Side chain replacements in an antibody Fv against an HPr family protein

The starting design is an antibody Fv: VH: QVQLVQSGAEMKKPGSSVKVSCKASGGTFSSLEADWVRQAPGQGLEWMGGIALVSGLTKYAEKFQGRLTITADRATNTAYMELSSLRFEDTAIYYCARKFISNNRYDDTWYWGQGTLVTVSS VL: DIVMTQSPLSLPVTPGEPASISCRSNQSLLNNHGMLLLNWYLQRPGQSPQVLIYFASERAPGVPDRFSGSGSGTDFTLKISRVEAEDVGVYYCMQQLNYTYTFGPGTKVDIK

Its target is an HPr family phosphocarrier protein from Eubacteriales: MLEFKVLLNMIEDAKKFVSIASKYNMDIIARNPKSIYEVDASSIMGMFSLDLSDPIIITTNNDELGRKFKTEVKKYIVH

The two are predicted to dock like this:
Amino acid sequence: MLEFKVLLNMIEDAKKFVSIASKYNMDIIARNPKSIYEVDASSIMGMFSLDLSDPIIITTNNDELGRKFKTEVKKYIVH
Amino acid sequence: QVQLVQSGAEMKKPGSSVKVSCKASGGTFSSLEADWVRQAPGQGLEWMGGIALVSGLTKYAEKFQGRLTITADRATNTAYMELSSLRFEDTAIYYCARKFISNNRYDDTWYWGQGTLVTVSS
Amino acid sequence: DIVMTQSPLSLPVTPGEPASISCRSNQSLLNNHGMLLLNWYLQRPGQSPQVLIYFASERAPGVPDRFSGSGSGTDFTLKISRVEAEDVGVYYCMQQLNYTYTFGPGTKVDIK
């Protein structure tokens, strides 16, 4: 599994991120740290239920597609 | 379409434990979250706790802390709850409620199992 | 801890007439992005609960448009514009703020 953090604190960044995630045929999961609440990153309603003011954790279930996705969203990635 | 099937009804004595299973079938969607909600006879819904299946984090309602354990087996797509030190007031229907990755980008809802009746009596 | 209340706890209705159910929380359910983290469920007799409304006002797929939700911070309302016999059951609000869940006590809707 590929895992990285993103910051989507601007509404348009979150919308763009969801749009990009929706293009990939794999599971892309988003969560706040320490939360049991995990959401489908391609779900606009799910993503906006998270606290997006802080970095969120992204997990993918496909390493090849996950690397492509990570490159496409690299401007949102934080460490 | 995802279907959730829970294990069958249980008759238990006070002081014992019960383990209820919740198996998902009918799709290849990854499980996100599994929660347990109970309903005593004539009473409302009560969230007991849940597990995040990717991270493995668990949360429990305060009243069940110390008696409730929630686990999952990702290989069989099955979630479990185990409630120990059973009391008469633990007689209830126990529902699993689970979230999955879906094909609907606006869908963010629980799918519910059929419920499992647990009766605690002498 | 978030405490949820509902009123009325019992609501006898006449088919064809409107119905209204209130839900209140002791804390705001508004998150940092303007989402109200309050859902409505219906449990029909002998059935598992089903979602009607999420995020206070968004109807779940397949839910008839006679159901509508509204609210602000701590006060929420579910309305049925014209009650039908199939709407009998117990209606629960549920909060999902702070990564936990709390149900309200329920409102039992019955035909008079």

Numbering is sequential along each chain. Heavy CDR-H1 and CDR-H2 sit around target I29, I36 and E38, with CDR-H3 near target D40, while light CDR-L1 and CDR-L2 cover target M45, F48 and S49. All structures and outcomes here are computed, and none has been tested experimentally. Each trial alters the incumbent, the best design so far.

1. Heavy A52 rests against target I36 and E38. What follows from A to L at position 52? The variant underperforms in silico. It has no reliable pose, so crowding by the larger leucine is only an inference.

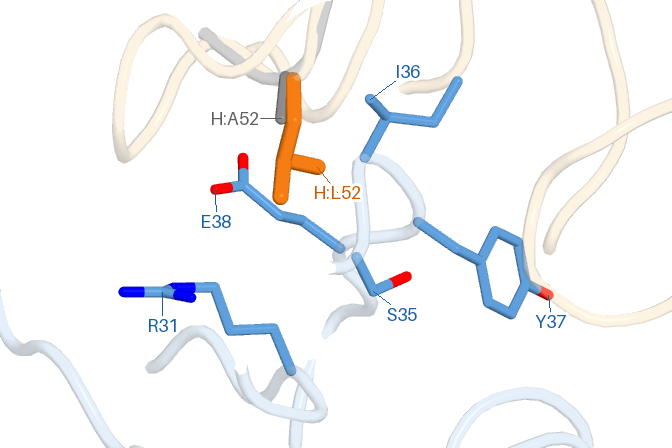
Heavy A to L at position 52, overlaid on the earlier pose, with the old side chain gray, the new one orange and target residues including I36 and E38 blue. Throughout, dashed lines are the polar contacts of just the one model drawn; the description keeps to bonds found in a majority of the models.

2. Light Y101 grazes target Y37. Does Y to L at position 101 matter? Predicted affinity is about the same, so the incumbent stays. Leucine makes no lasting target contact, and gains and losses elsewhere may cancel.

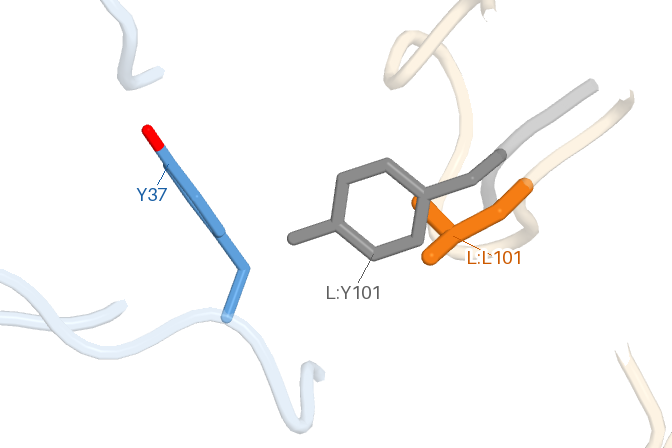
Light Y to L at position 101, with target Y37.

3. Heavy S55 lies against target R31 and hydrogen bonds to target E38 through both backbone and side chain. How does S to Y at position 55 fare? It is predicted to bind worse. No dependable pose emerges, but tyrosine probably cannot put its hydroxyl where the short serine does.

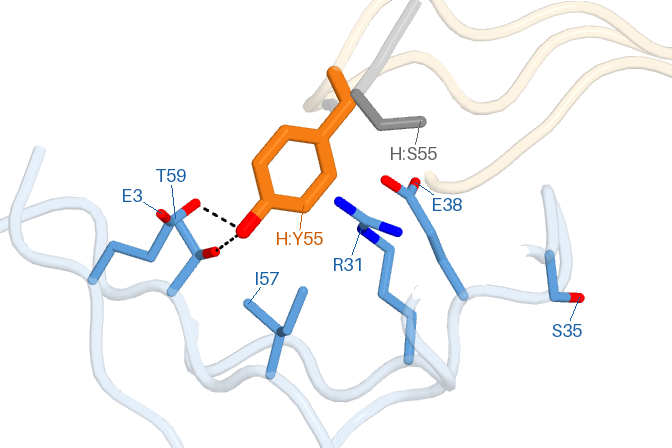
Heavy S to Y at position 55, with target R31 and E38.

4. Heavy S30 hydrogen bonds to target D27. What does S to I at position 30 do? It outperforms the incumbent in silico and is carried forward. Isoleucine packs against D27, and heavy Y106 gains target V39, D40 and S43, although some other contacts lapse. The benefit may come from this resettling of CDR-H3.

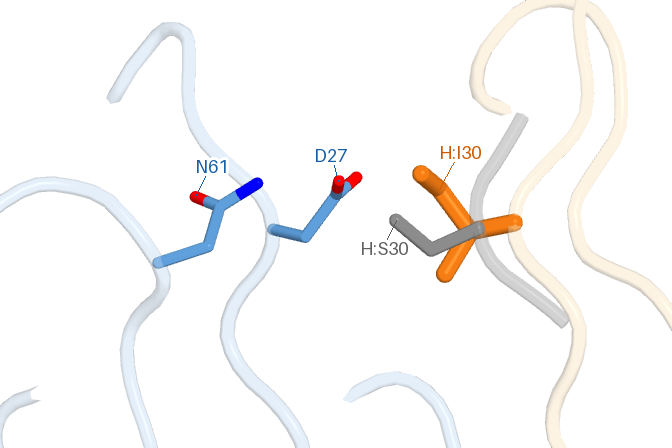
Heavy S to I at position 30, with target D27 and N61.

5. Heavy N104, in CDR-H3, has no persistent target contact. What comes of N to G at position 104? Predicted binding is essentially unchanged, and the replacement is dropped. Glycine also stays clear of the target, suggesting that this side chain contributes little.

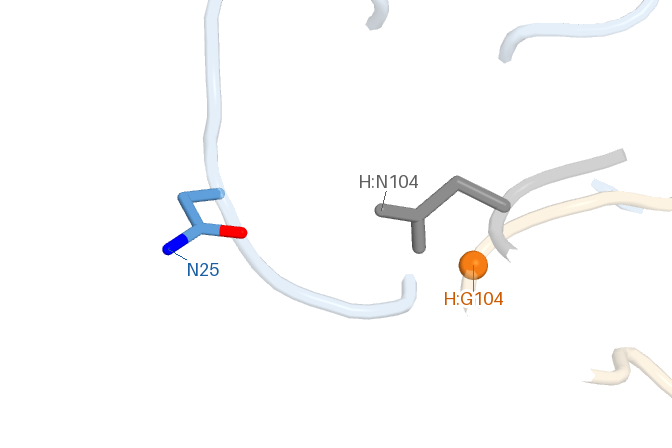
Heavy N to G at position 104, with target N25.

6. Heavy L57 leans on target K34. How does L to Y at position 57 compare? The two are about level in silico, so leucine stays. The ring reaches target S35 as well as K34, perhaps offsetting the loss of heavy K59's contact with target I36 and heavy L53's backbone bond to target E38.

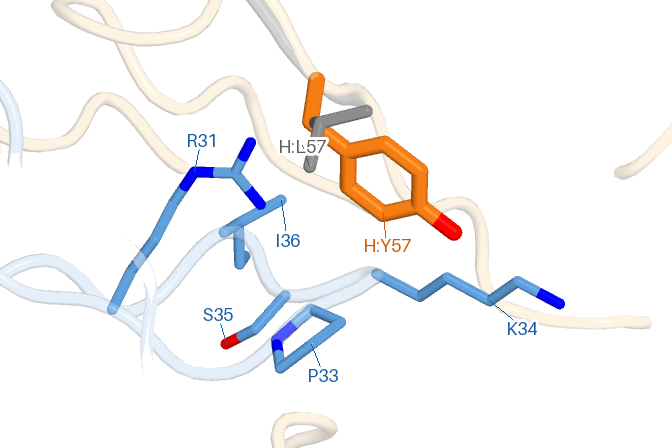
Heavy L to Y at position 57, with target K34 and S35.

7. Heavy L32 nestles against target I29 and E38. What happens with L to N at position 32? Predicted affinity is far lower. No trustworthy pose results; a polar amide is probably a poor partner for the hydrocarbon side chain of I29.

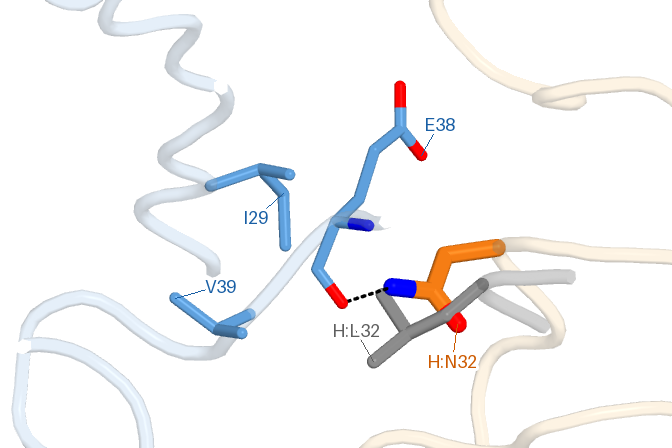
Heavy L to N at position 32, with target I29, E38 and V39.

8. Heavy G50 only skims target I36. What is the effect of G to I at position 50? It is expected to reduce affinity. Isoleucine does pack against I36, but heavy L57 moves from target K34 to I36, heavy K59 loses I36, and heavy L32 loses target E38. The added bulk seems to displace useful neighbours.

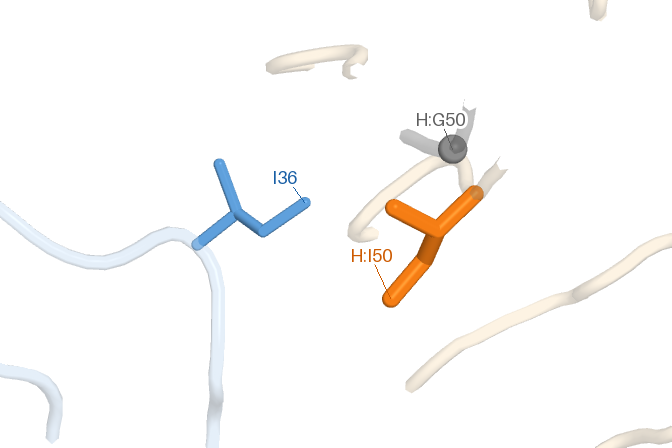
Heavy G to I at position 50, with target I36.

9. Heavy I30 sits against target D27. Where does I to M at position 30 lead? The variant is predicted to bind worse. Methionine and heavy I101 both contact target D27 and I29, but heavy Y106 loses target V39, D40 and S43. Those contacts arrived with isoleucine, so its branched shape may matter more than hydrophobicity alone.

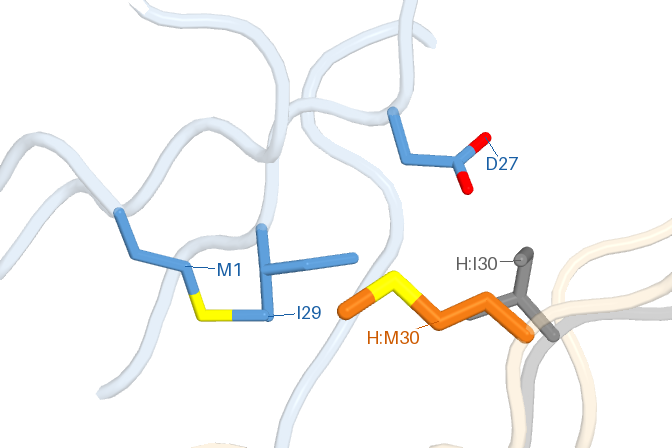
Heavy I to M at position 30, with target D27 and I29.

10. Heavy E33 brushes target I36 and Y37. Does E to D at position 33 make a difference? Hardly any appears in silico, and the incumbent stands. The shorter acid grazes only I36. Heavy K99 gains a hydrogen bond to target E38 as heavy L53 loses one, plausibly an even trade.

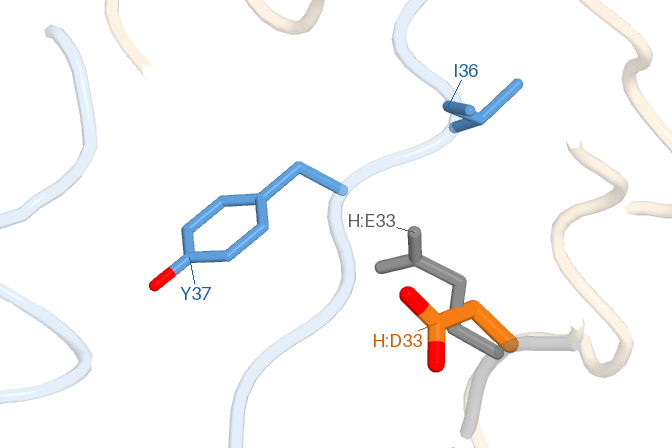
Heavy E to D at position 33, with target I36 and Y37.

11. Light H33 packs against target F48 and L52 and hydrogen bonds to the L52 backbone, while light Y99 rests on target S35. What do H to N at position 33 and Y to E at position 99 do together? Predicted affinity is higher, and both join the incumbent. Asparagine keeps the packing and bonds to the backbones of target F48 and L50, while glutamate lightly touches target K34 and S35. An amide suits exposed backbone, but neither replacement is tested alone, so the credit cannot be assigned.

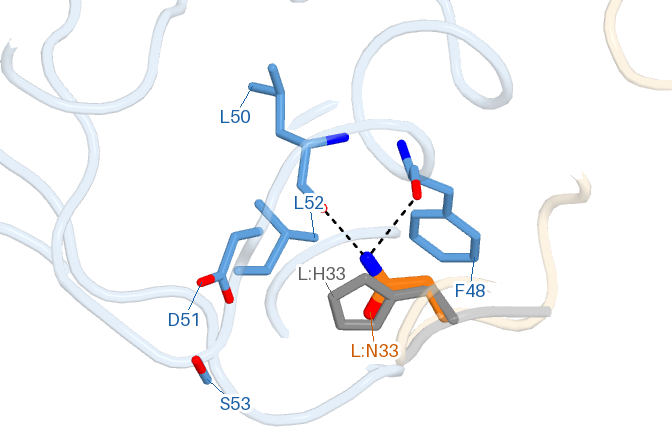
Light H to N at position 33, with target F48, L50 and L52.

12. Heavy E33 still makes only glancing contact with target I36 and Y37. What about E to T at position 33? Predicted affinity holds roughly steady, so glutamate remains. Threonine skims target I36 and E38, suggesting that a negative charge is not essential here.

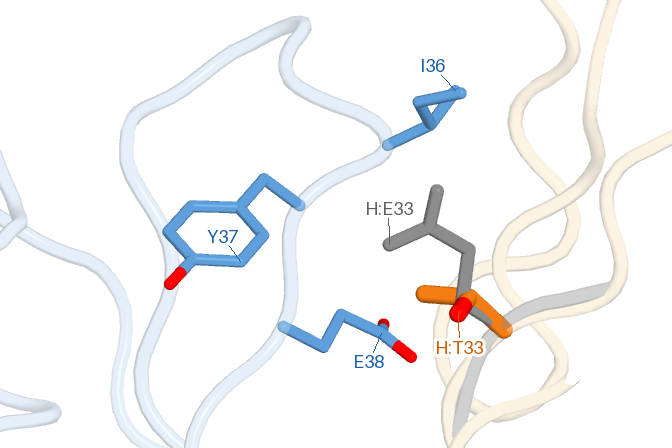
Heavy E to T at position 33, with target I36, Y37 and E38.

13. Heavy L53 has only faint contact with target E38. How does L to I at position 53 turn out? It underperforms the incumbent in silico. Isoleucine's contact is just as faint, but heavy S55 loses its side-chain hydrogen bond to E38. Branching next to the backbone may nudge the loop out of place.

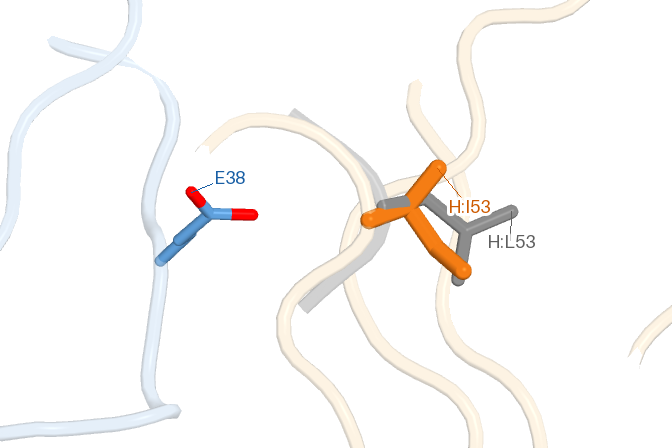
Heavy L to I at position 53, with target E38.

14. Heavy A52 is packed against target I36 and E38. What results from A to G at position 52? The replacement is expected to enhance affinity and is kept. Glycine scarcely touches either residue, so contacts alone do not explain the gain. Removing the methyl group may relieve crowding or free the backbone.

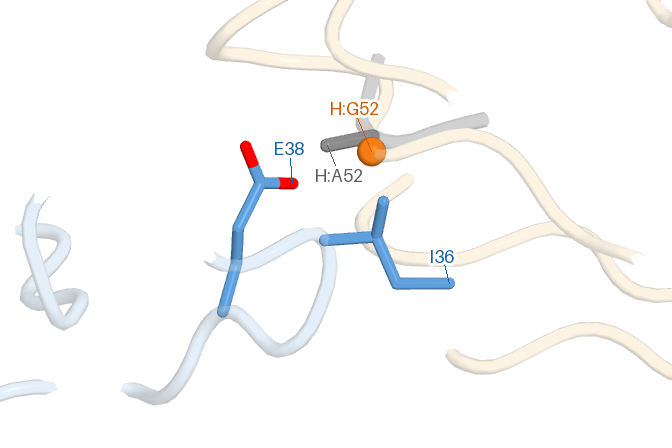
Heavy A to G at position 52, with target I36 and E38.

15. Heavy G52 now just grazes target I36 and E38. What does G to Y at position 52 bring? The variant is predicted to bind far worse. Tyrosine presses on target I36, Y37 and E38, but the pose shifts and heavy L53 and V54 lose their backbone hydrogen bonds to E38. The ring probably pries the loop away, which fits the leucine result.

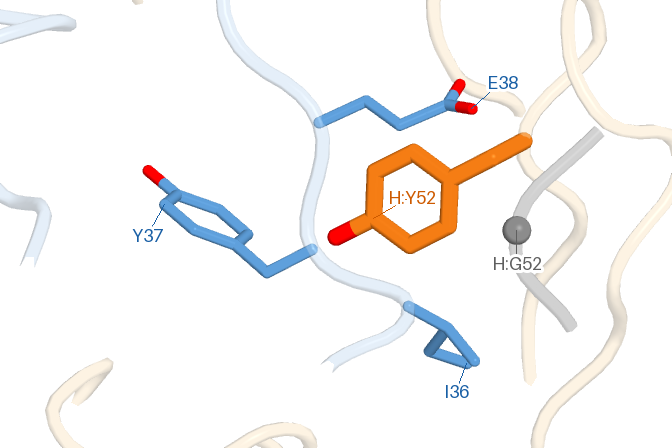
Heavy G to Y at position 52, with target I36, Y37 and E38.

The best design comes from trial 14 and carries heavy I30 and G52 with light N33 and E99. It far outperforms the start in silico, and its interface is modelled with confidence.

Its sequence is: VH: QVQLVQSGAEMKKPGSSVKVSCKASGGTFISLEADWVRQAPGQGLEWMGGIGLVSGLTKYAEKFQGRLTITADRATNTAYMELSSLRFEDTAIYYCARKFISNNRYDDTWYWGQGTLVTVSS VL: DIVMTQSPLSLPVTPGEPASISCRSNQSLLNNNGMLLLNWYLQRPGQSPQVLIYFASERAPGVPDRFSGSGSGTDFTLKISRVEAEDVGVYYCMQQLNETYTFGPGTKVDIK

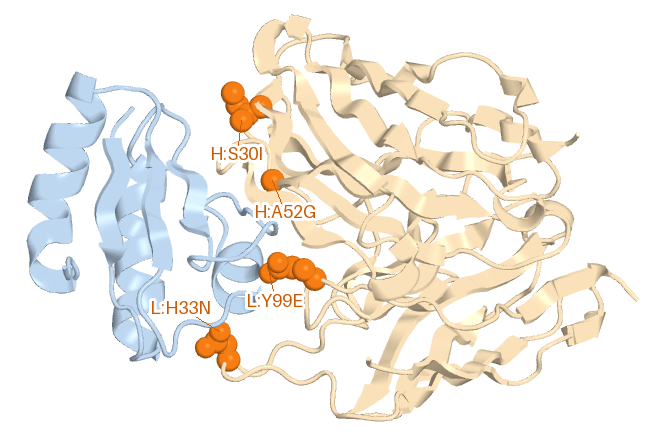
The final complex, with the target pale blue, the binder pale orange and side chains that differ from the start as orange spheres.

The predictions favor a CDR-H2 loop that lies close to target E38, with glycine at heavy 52, leucine at heavy 53, and hydrogen bonds from heavy V54 and S55. Nearby, they favor nonpolar leucine at heavy 32 against target I29, branched isoleucine at heavy 30 against target D27, and heavy Y106 on target V39, D40 and S43.

On the light chain, nonpolar M35, L37 and F55 cover the target helix at M45, F48 and S49. Light N33 and E99 are favored as a pair, and in the final model they hydrogen bond to target backbone and target S35, respectively.

Heavy 33, 57 and 104 and light 101 tolerate the replacements tried. The predictions disfavor bulk at heavy 50, 52 and 55, a polar amide at heavy 32, methionine at heavy 30 and isoleucine at heavy 53.